# Side-chain changes in a nanobody against acyl carrier protein

The target is an acyl carrier protein from Cytophagales, possibly a single domain of it.

Target sequence: MGSYSKLRKIIHVFHLYGINLLGKRKYDNFYQELKMDKVFVLGLIFELELVTKNQLNDEDAYSAQVPAYIIEKLIK

Starting nanobody, numbered sequentially like the target: EVQLLESGGGEVQPGGSLRLSCAASGFTLSSYLTSWYRQAPGKQREWVSTINYRGSTYYAESVKGRFTISRDNAKNTLYLQMSSLRAEDTAVYYCARFVFPLLATPPGPSGVWGQGTLVTVKP

Every structure and effect on binding described here comes from computation, not experiment.

## T50E and L102Y

Binder T50 rests against target L42, while binder L102 touches target L16 and E47, with a backbone hydrogen bond to E47. Do T50E and L102Y help or hurt?

Prediction: They hurt badly, and the starting nanobody remains the parent sequence. No reliable pose emerges, though a charge beside target L42 may be costly.

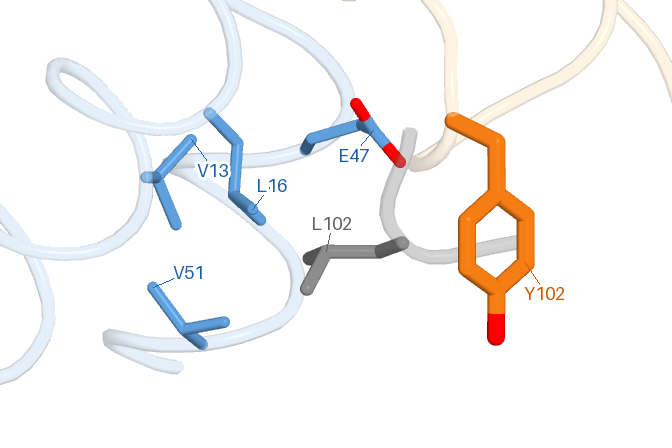
L102Y overlaid on the parent pose near target V13, L16, E47 and V51, with the old side chain gray, the new orange and target residues blue. Throughout, dashed lines are the polar contacts of just the one model drawn; the discussion ignores those that don't recur across predictions.

## R54Y, S56V and Y58G

Binder R54 forms salt bridges with target E49 and D58, binder S56 hydrogen-bonds to that aspartate, and binder Y58 meets target L42 and Y62. Do R54Y, S56V and Y58G improve complementarity?

Prediction: No, binding worsens greatly, and the changes are dropped. The pose is uncertain, but losing both partners of target D58 and an aromatic ring plausibly contributes.

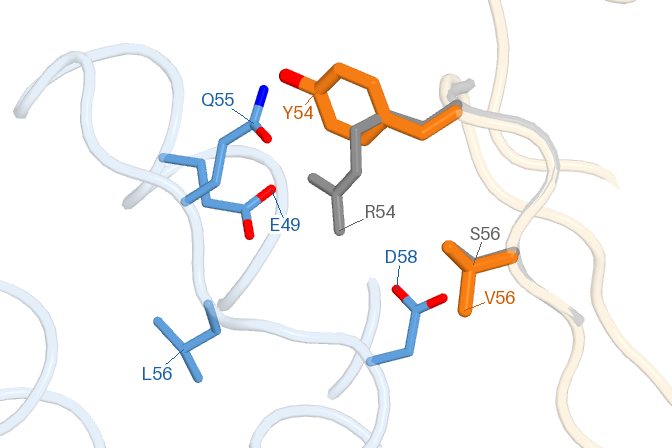
R54Y and S56V superimposed on the parent pose, beside target E49, Q55 and D58.

## S35R and P109G

Binder S35 grazes target V39, and binder P109 lies against target F40. Do S35R and P109G weaken the interaction?

Prediction: Yes, severely, so the parent sequence stays. The variant cannot be placed reliably; arginine may be too large for the serine's space.

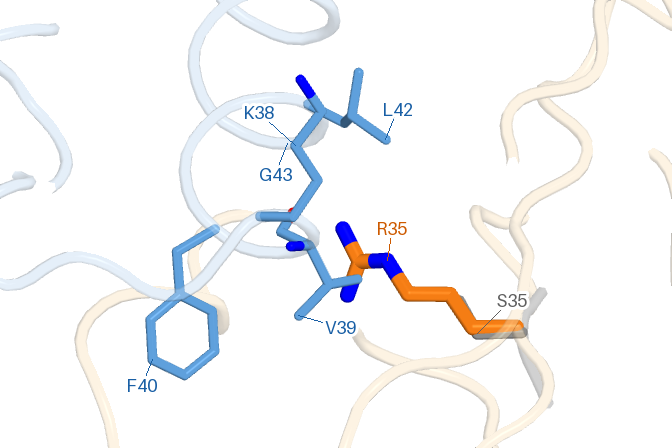
S35R laid onto the parent pose, among target K38, V39, F40 and L42.

## Y53H and Y58N

Binder Y53 touches target F46 and hydrogen-bonds to target E49, while binder Y58 covers target L42 and Y62. Does the Y53H, Y58N variant hold on more tightly?

Prediction: Seemingly not; its grip loosens, and it is set aside. Its placement is unclear, but smaller polar side chains may cover these hydrophobic residues poorly.

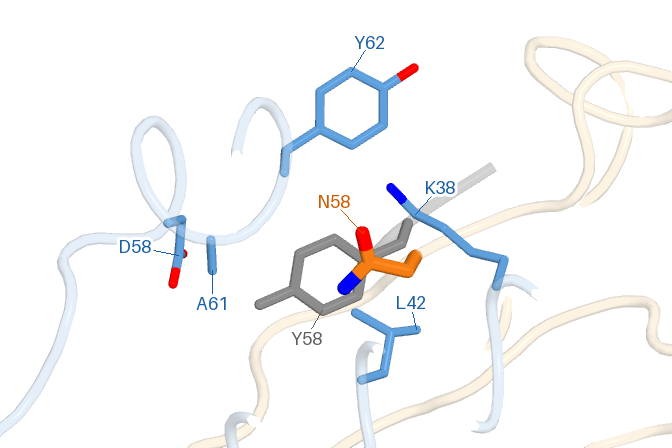
Y58N with target L42, D58, A61 and Y62.

## S31F and L102H

Binder S31 has no consistent contact, whereas binder L102 meets target L16 and E47. Do S31F and L102H help or hurt?

Prediction: They hurt, and neither is kept. With no dependable pose the cause stays open, though histidine may replace leucine's nonpolar packing poorly.

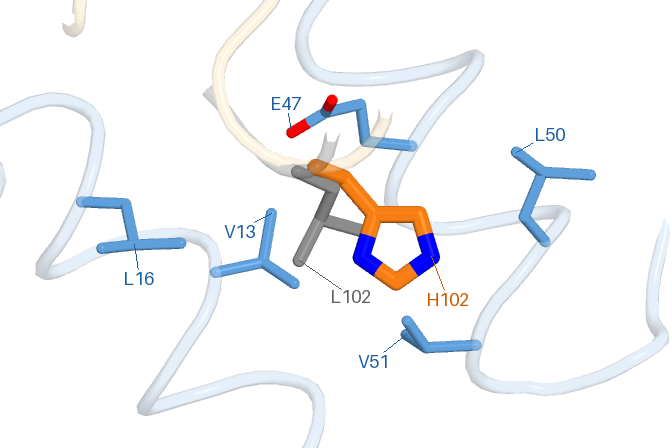
L102H near target V13, L16, E47 and V51.

## L33Q, Y58M and L103I

Binder L33 contacts target L42 and F46, binder Y58 target L42 and Y62, and binder L103 target F46. Do L33Q, Y58M and L103I improve the fit?

Prediction: No, binding worsens sharply, and the parent sequence stands. The geometry is unresolved, but all three changes could disturb packing around target L42 and F46.

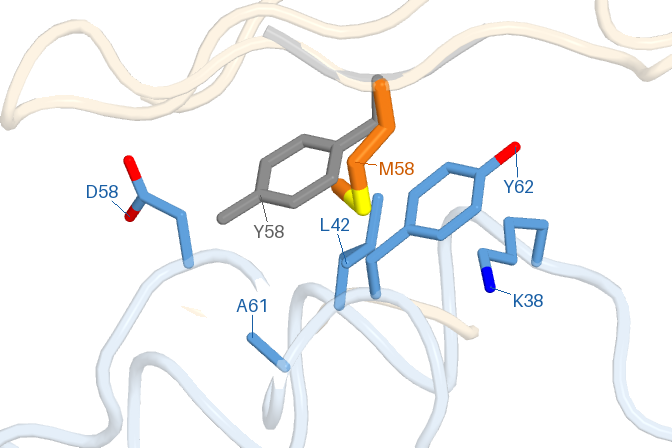
Y58M overlaid on the parent pose, with target L42, D58 and Y62.

## S56Y and L102K

Binder S56 hydrogen-bonds to target D58, and binder L102 leans on target L16 and E47. Do S56Y and L102K weaken the interaction?

Prediction: Yes, greatly, and both are discarded. No trustworthy pose results. Tyrosine may crowd target D58, and lysine may suit its partly nonpolar surroundings poorly despite the nearby glutamate.

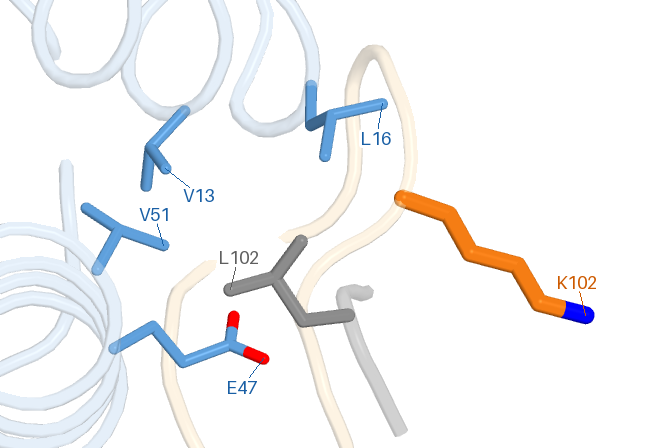
L102K placed on the parent pose, beside target V13, L16, E47 and V51.

## R54L, S56R and F100K

Binder R54 pairs with target E49 and D58, binder S56 bonds to that aspartate, and binder F100 sits among target Y17, F40, G43 and E47. Does the R54L, S56R, F100K variant hold on more tightly?

Prediction: Seemingly not; its grip loosens drastically, and it is dropped. Its pose is unsettled, but exchanging a well-packed ring for a charge is probably expensive.

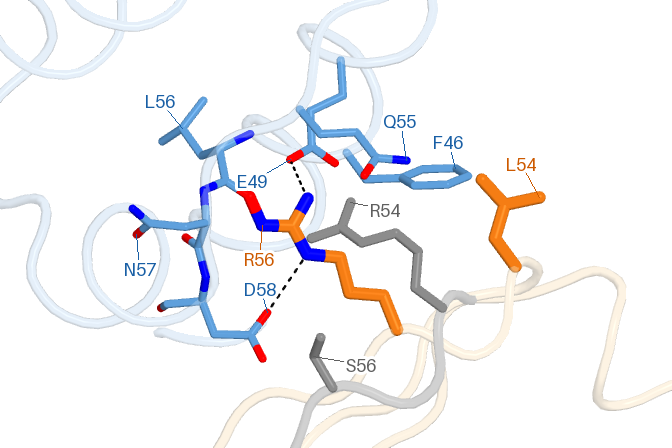
R54L and S56R near target F46, E49, Q55 and D58.

## Y53K and Y58L

Binder Y53 engages target F46 and E49, and binder Y58 touches target L42 and Y62. Do Y53K and Y58L help or hurt?

Prediction: They hurt, leaving the parent sequence in place. The arrangement is uncertain; any attraction between lysine and target E49 apparently fails to offset losing two rings.

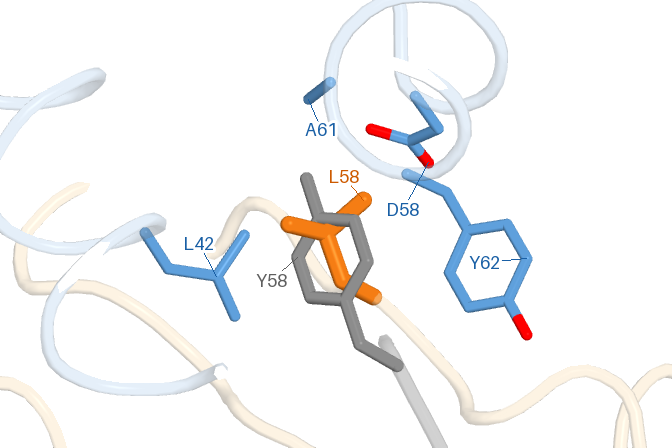
Y58L beside target L42, D58, A61 and Y62.

## S35Y and P101W

Binder S35 only brushes target V39, while binder P101 nestles against target L16 and Y17. Do S35Y and P101W improve complementarity?

Prediction: No, binding becomes much worse, and neither is retained. No convincing pose appears, perhaps because these bulky rings need more room than either site offers.

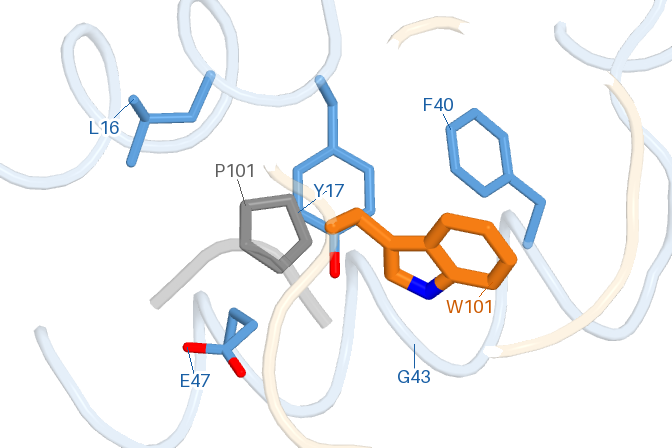
P101W with target L16, Y17, F40 and E47.

## Y53P and Y58F

Binder Y53 rests on target F46 and hydrogen-bonds to target E49; binder Y58 lies against target L42 and Y62. Do Y53P and Y58F weaken the interaction?

Prediction: No, it tightens greatly, and this variant becomes the parent sequence. Binder P53 retains target F46 without the hydrogen bond, while binder F58 adds target D58 and A61 to the tyrosine's contacts. Binder L33, W47 and N52 gain target G43, Y62 and F46, respectively. Proline may shape the CDR2 loop, and a ring without its hydroxyl may settle closer, but neither change can be credited alone.

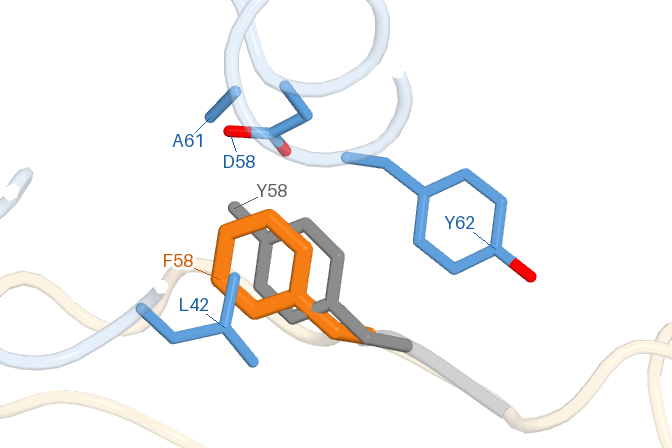
Y58F among target L42, D58, A61 and Y62.

## L33F, P106S and P109A

Binder L33 now touches target L42, G43 and F46, while binder P106 and P109 make no lasting contact. Does the L33F, P106S, P109A variant hold on more tightly?

Prediction: Seemingly yes, and all three changes join the parent sequence. Binder F33 keeps the same partners, and S106 and A109 remain unengaged. Binder Y37 and L102 gain packing against target D37 and L16, respectively, while binder F58 loses target A61. A ring may better fill the space over target G43, which lacks a side chain, though removing the CDR3 prolines could also matter.

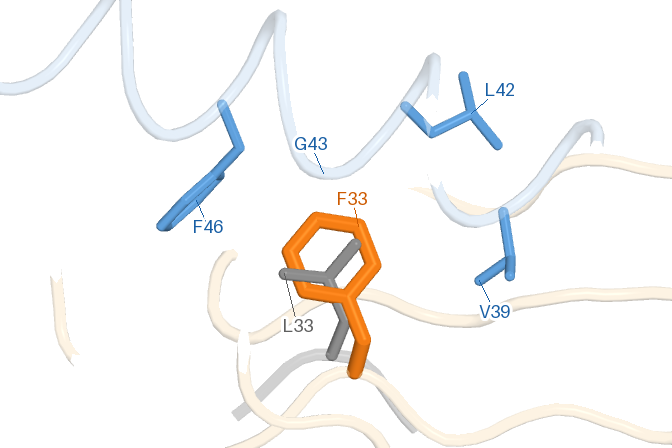
L33F beside target V39, L42, G43 and F46.

## S56T and F100P

Binder S56 hydrogen-bonds to target D58, and binder F100 contacts target Y17, V39, F40, G43 and E47. Do S56T and F100P help or hurt?

Prediction: They hurt and are not kept. Binder T56 merely grazes target D58, binder P100 retains only target E47, and binder W47 and E61 lose target Y62. Proline probably cannot fill the ring's space.

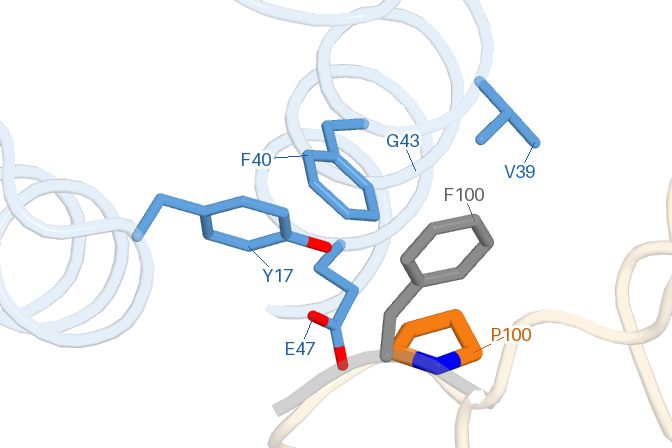
F100P with target Y17, V39, F40, G43 and E47.

## N52Y, P53Y and F98Y

Binder N52 and P53 both touch target F46, while binder F98 meets target V39 and F40. Do N52Y, P53Y and F98Y improve the fit?

Prediction: No, binding deteriorates sharply, so the parent sequence stays. Without a reliable pose, crowding of target F46 by adjacent tyrosines is only a possibility.

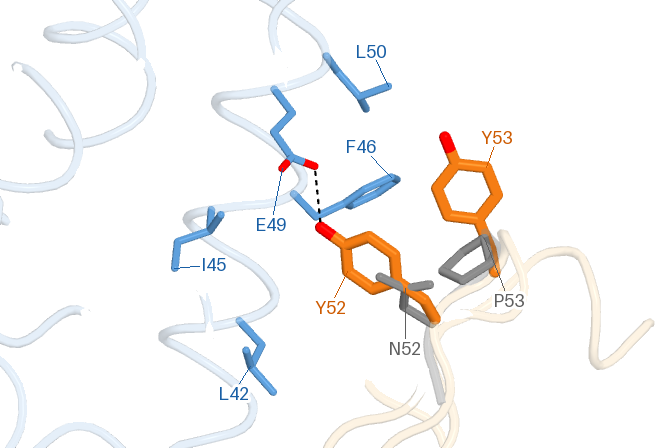
N52Y and P53Y near target L42, F46 and E49.

## S56Y and Y59V

Binder S56 hydrogen-bonds to target D58, and the backbone of binder Y59 to target Y62. Do S56Y and Y59V weaken the interaction?

Prediction: Yes, severely, and both are dropped. Binder V59 preserves the backbone bond, while binder Y56 lies against target D58 and bonds to target Q55 instead. Binder W47, N52 and F58 lose packing contacts, suggesting that the bulkier tyrosine displaces CDR2.

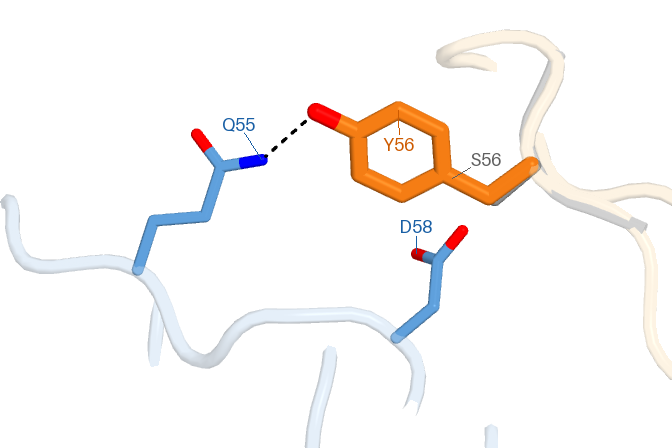
S56Y beside target Q55 and D58.

## S56H and F100H

Binder S56 bonds to target D58, and binder F100 fills the site around target Y17, F40 and G43. Does the S56H, F100H variant hold on more tightly?

Prediction: Seemingly not; its grip is far looser, and it is discarded. The pose is doubtful, but histidine may be too large to replace serine and too polar to replace phenylalanine.

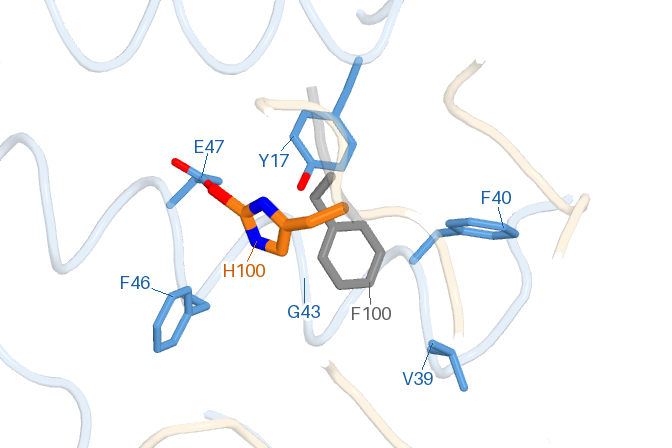
F100H among target Y17, V39, F40, G43 and E47.

## S56R and F58L

Binder S56 hydrogen-bonds to target D58, while binder F58 touches target L42, D58 and Y62. Do S56R and F58L help or hurt?

Prediction: They hurt badly, and the parent sequence stands. Binder R56 forms salt bridges with target E49 and D58 and bonds to the backbone of target L56, but binder L58 keeps only target L42. The new charge pairs apparently cannot repay the lost ring packing or the cost of accommodating arginine.

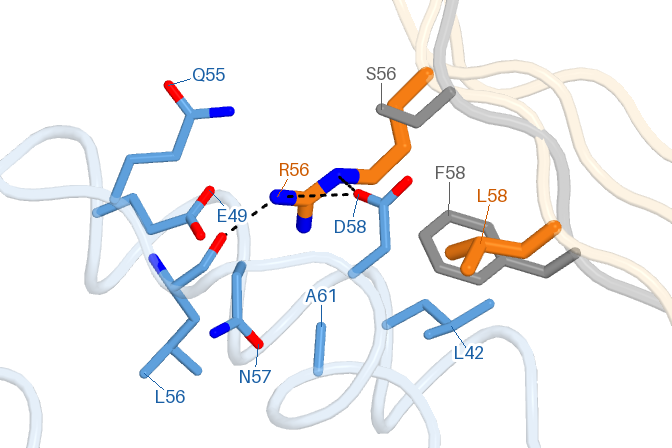
S56R and F58L with target L42, E49, L56 and D58.

## F33S, L102Y and L103H

Binder F33 covers target L42, G43 and F46. Binder L102 touches target V13, L16, E47 and V51, binder L103 touches target L50, and both leucines bond through their backbones to target E47. Do F33S, L102Y and L103H improve complementarity?

Prediction: No, binding worsens greatly, and none is kept. Binder S33 has no steady partner, Y102 retains only target L16, and binder H103 just brushes that leucine. Lost hydrophobic packing and backbone bonds probably share the blame.

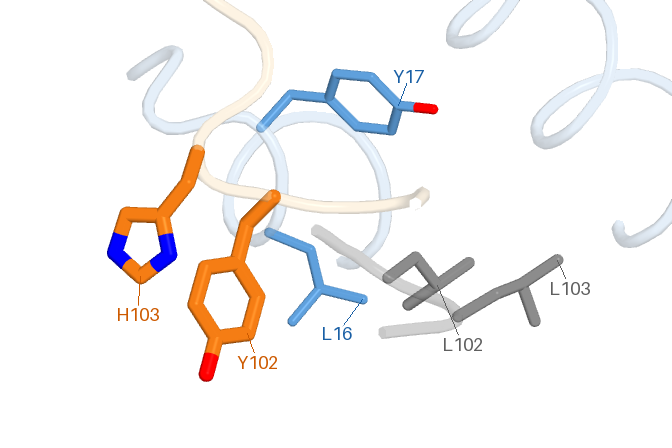
L102Y and L103H near target L16 and Y17, with the parent binder laid onto the variant's pose.

## T50I and Y59F

Binder T50 lightly touches target V39 and L42, and the backbone of binder Y59 bonds to target Y62. Do T50I and Y59F weaken the interaction?

Prediction: Yes, they weaken it, and neither is retained. Binder F59 keeps the bond. Binder I50, Y37 and W47 now press on target V39, but packing is lost between binder Y37 and target D37, and between binder F98 and target F40. This exchange does not clearly explain the decline.

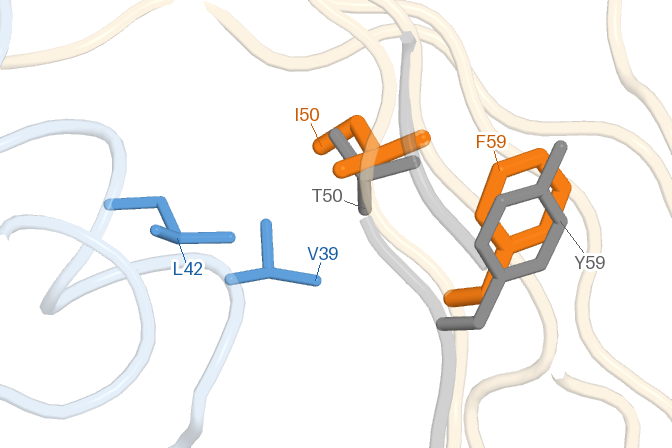
T50I and Y59F with target V39 and L42.

## The design with L33F, Y53P, Y58F, P106S and P109A

The best design carries these five changes, has a confidently modelled interface and is predicted to bind far better than the starting nanobody.

Final sequence: EVQLLESGGGEVQPGGSLRLSCAASGFTLSSYFTSWYRQAPGKQREWVSTINPRGSTFYAESVKGRFTISRDNAKNTLYLQMSSLRAEDTAVYYCARFVFPLLATSPGASGVWGQGTLVTVKP

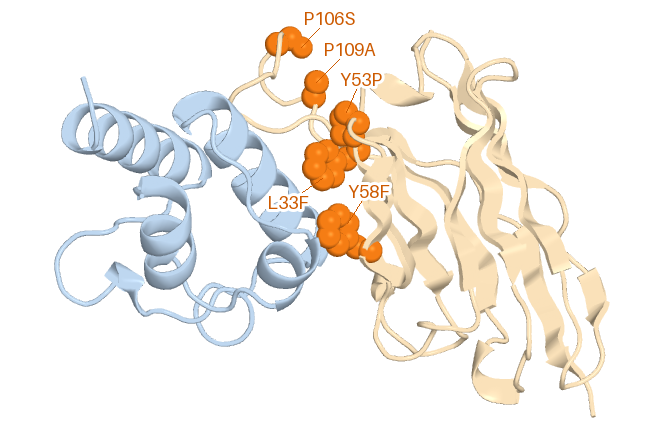
The final complex, with the target pale blue, the binder pale orange and side chains that differ from the start as orange spheres.

## What this target wants from a binder

The predictions favor hydrophobic coverage of the target's helices, although changes always come in groups, so each position's preference is an inference. Phenylalanines suit binder position 33 over target L42, G43 and F46, position 58 against target L42 and Y62, and positions 98 and 100 around target V39 and F40. Compact binder N52 and P53 meet target F46. Nonpolar binder P101, L102 and L103 cover the region around target L16 and L50, with the leucine backbones bonding to target E47.

Around this core, the favored design pairs binder R54 with target E49 and a small serine at binder position 56 with target D58. Binder Y37 hydrogen-bonds to target D37, while binder W47, Y59 and E61 engage target Y62.

The predictions disfavor variants that enlarge binder positions 35, 56 or 101, remove the ring at 58 or 100, or put polar or charged groups at 33, 100 or 102. They also argue against trading aromatic packing for extra salt bridges.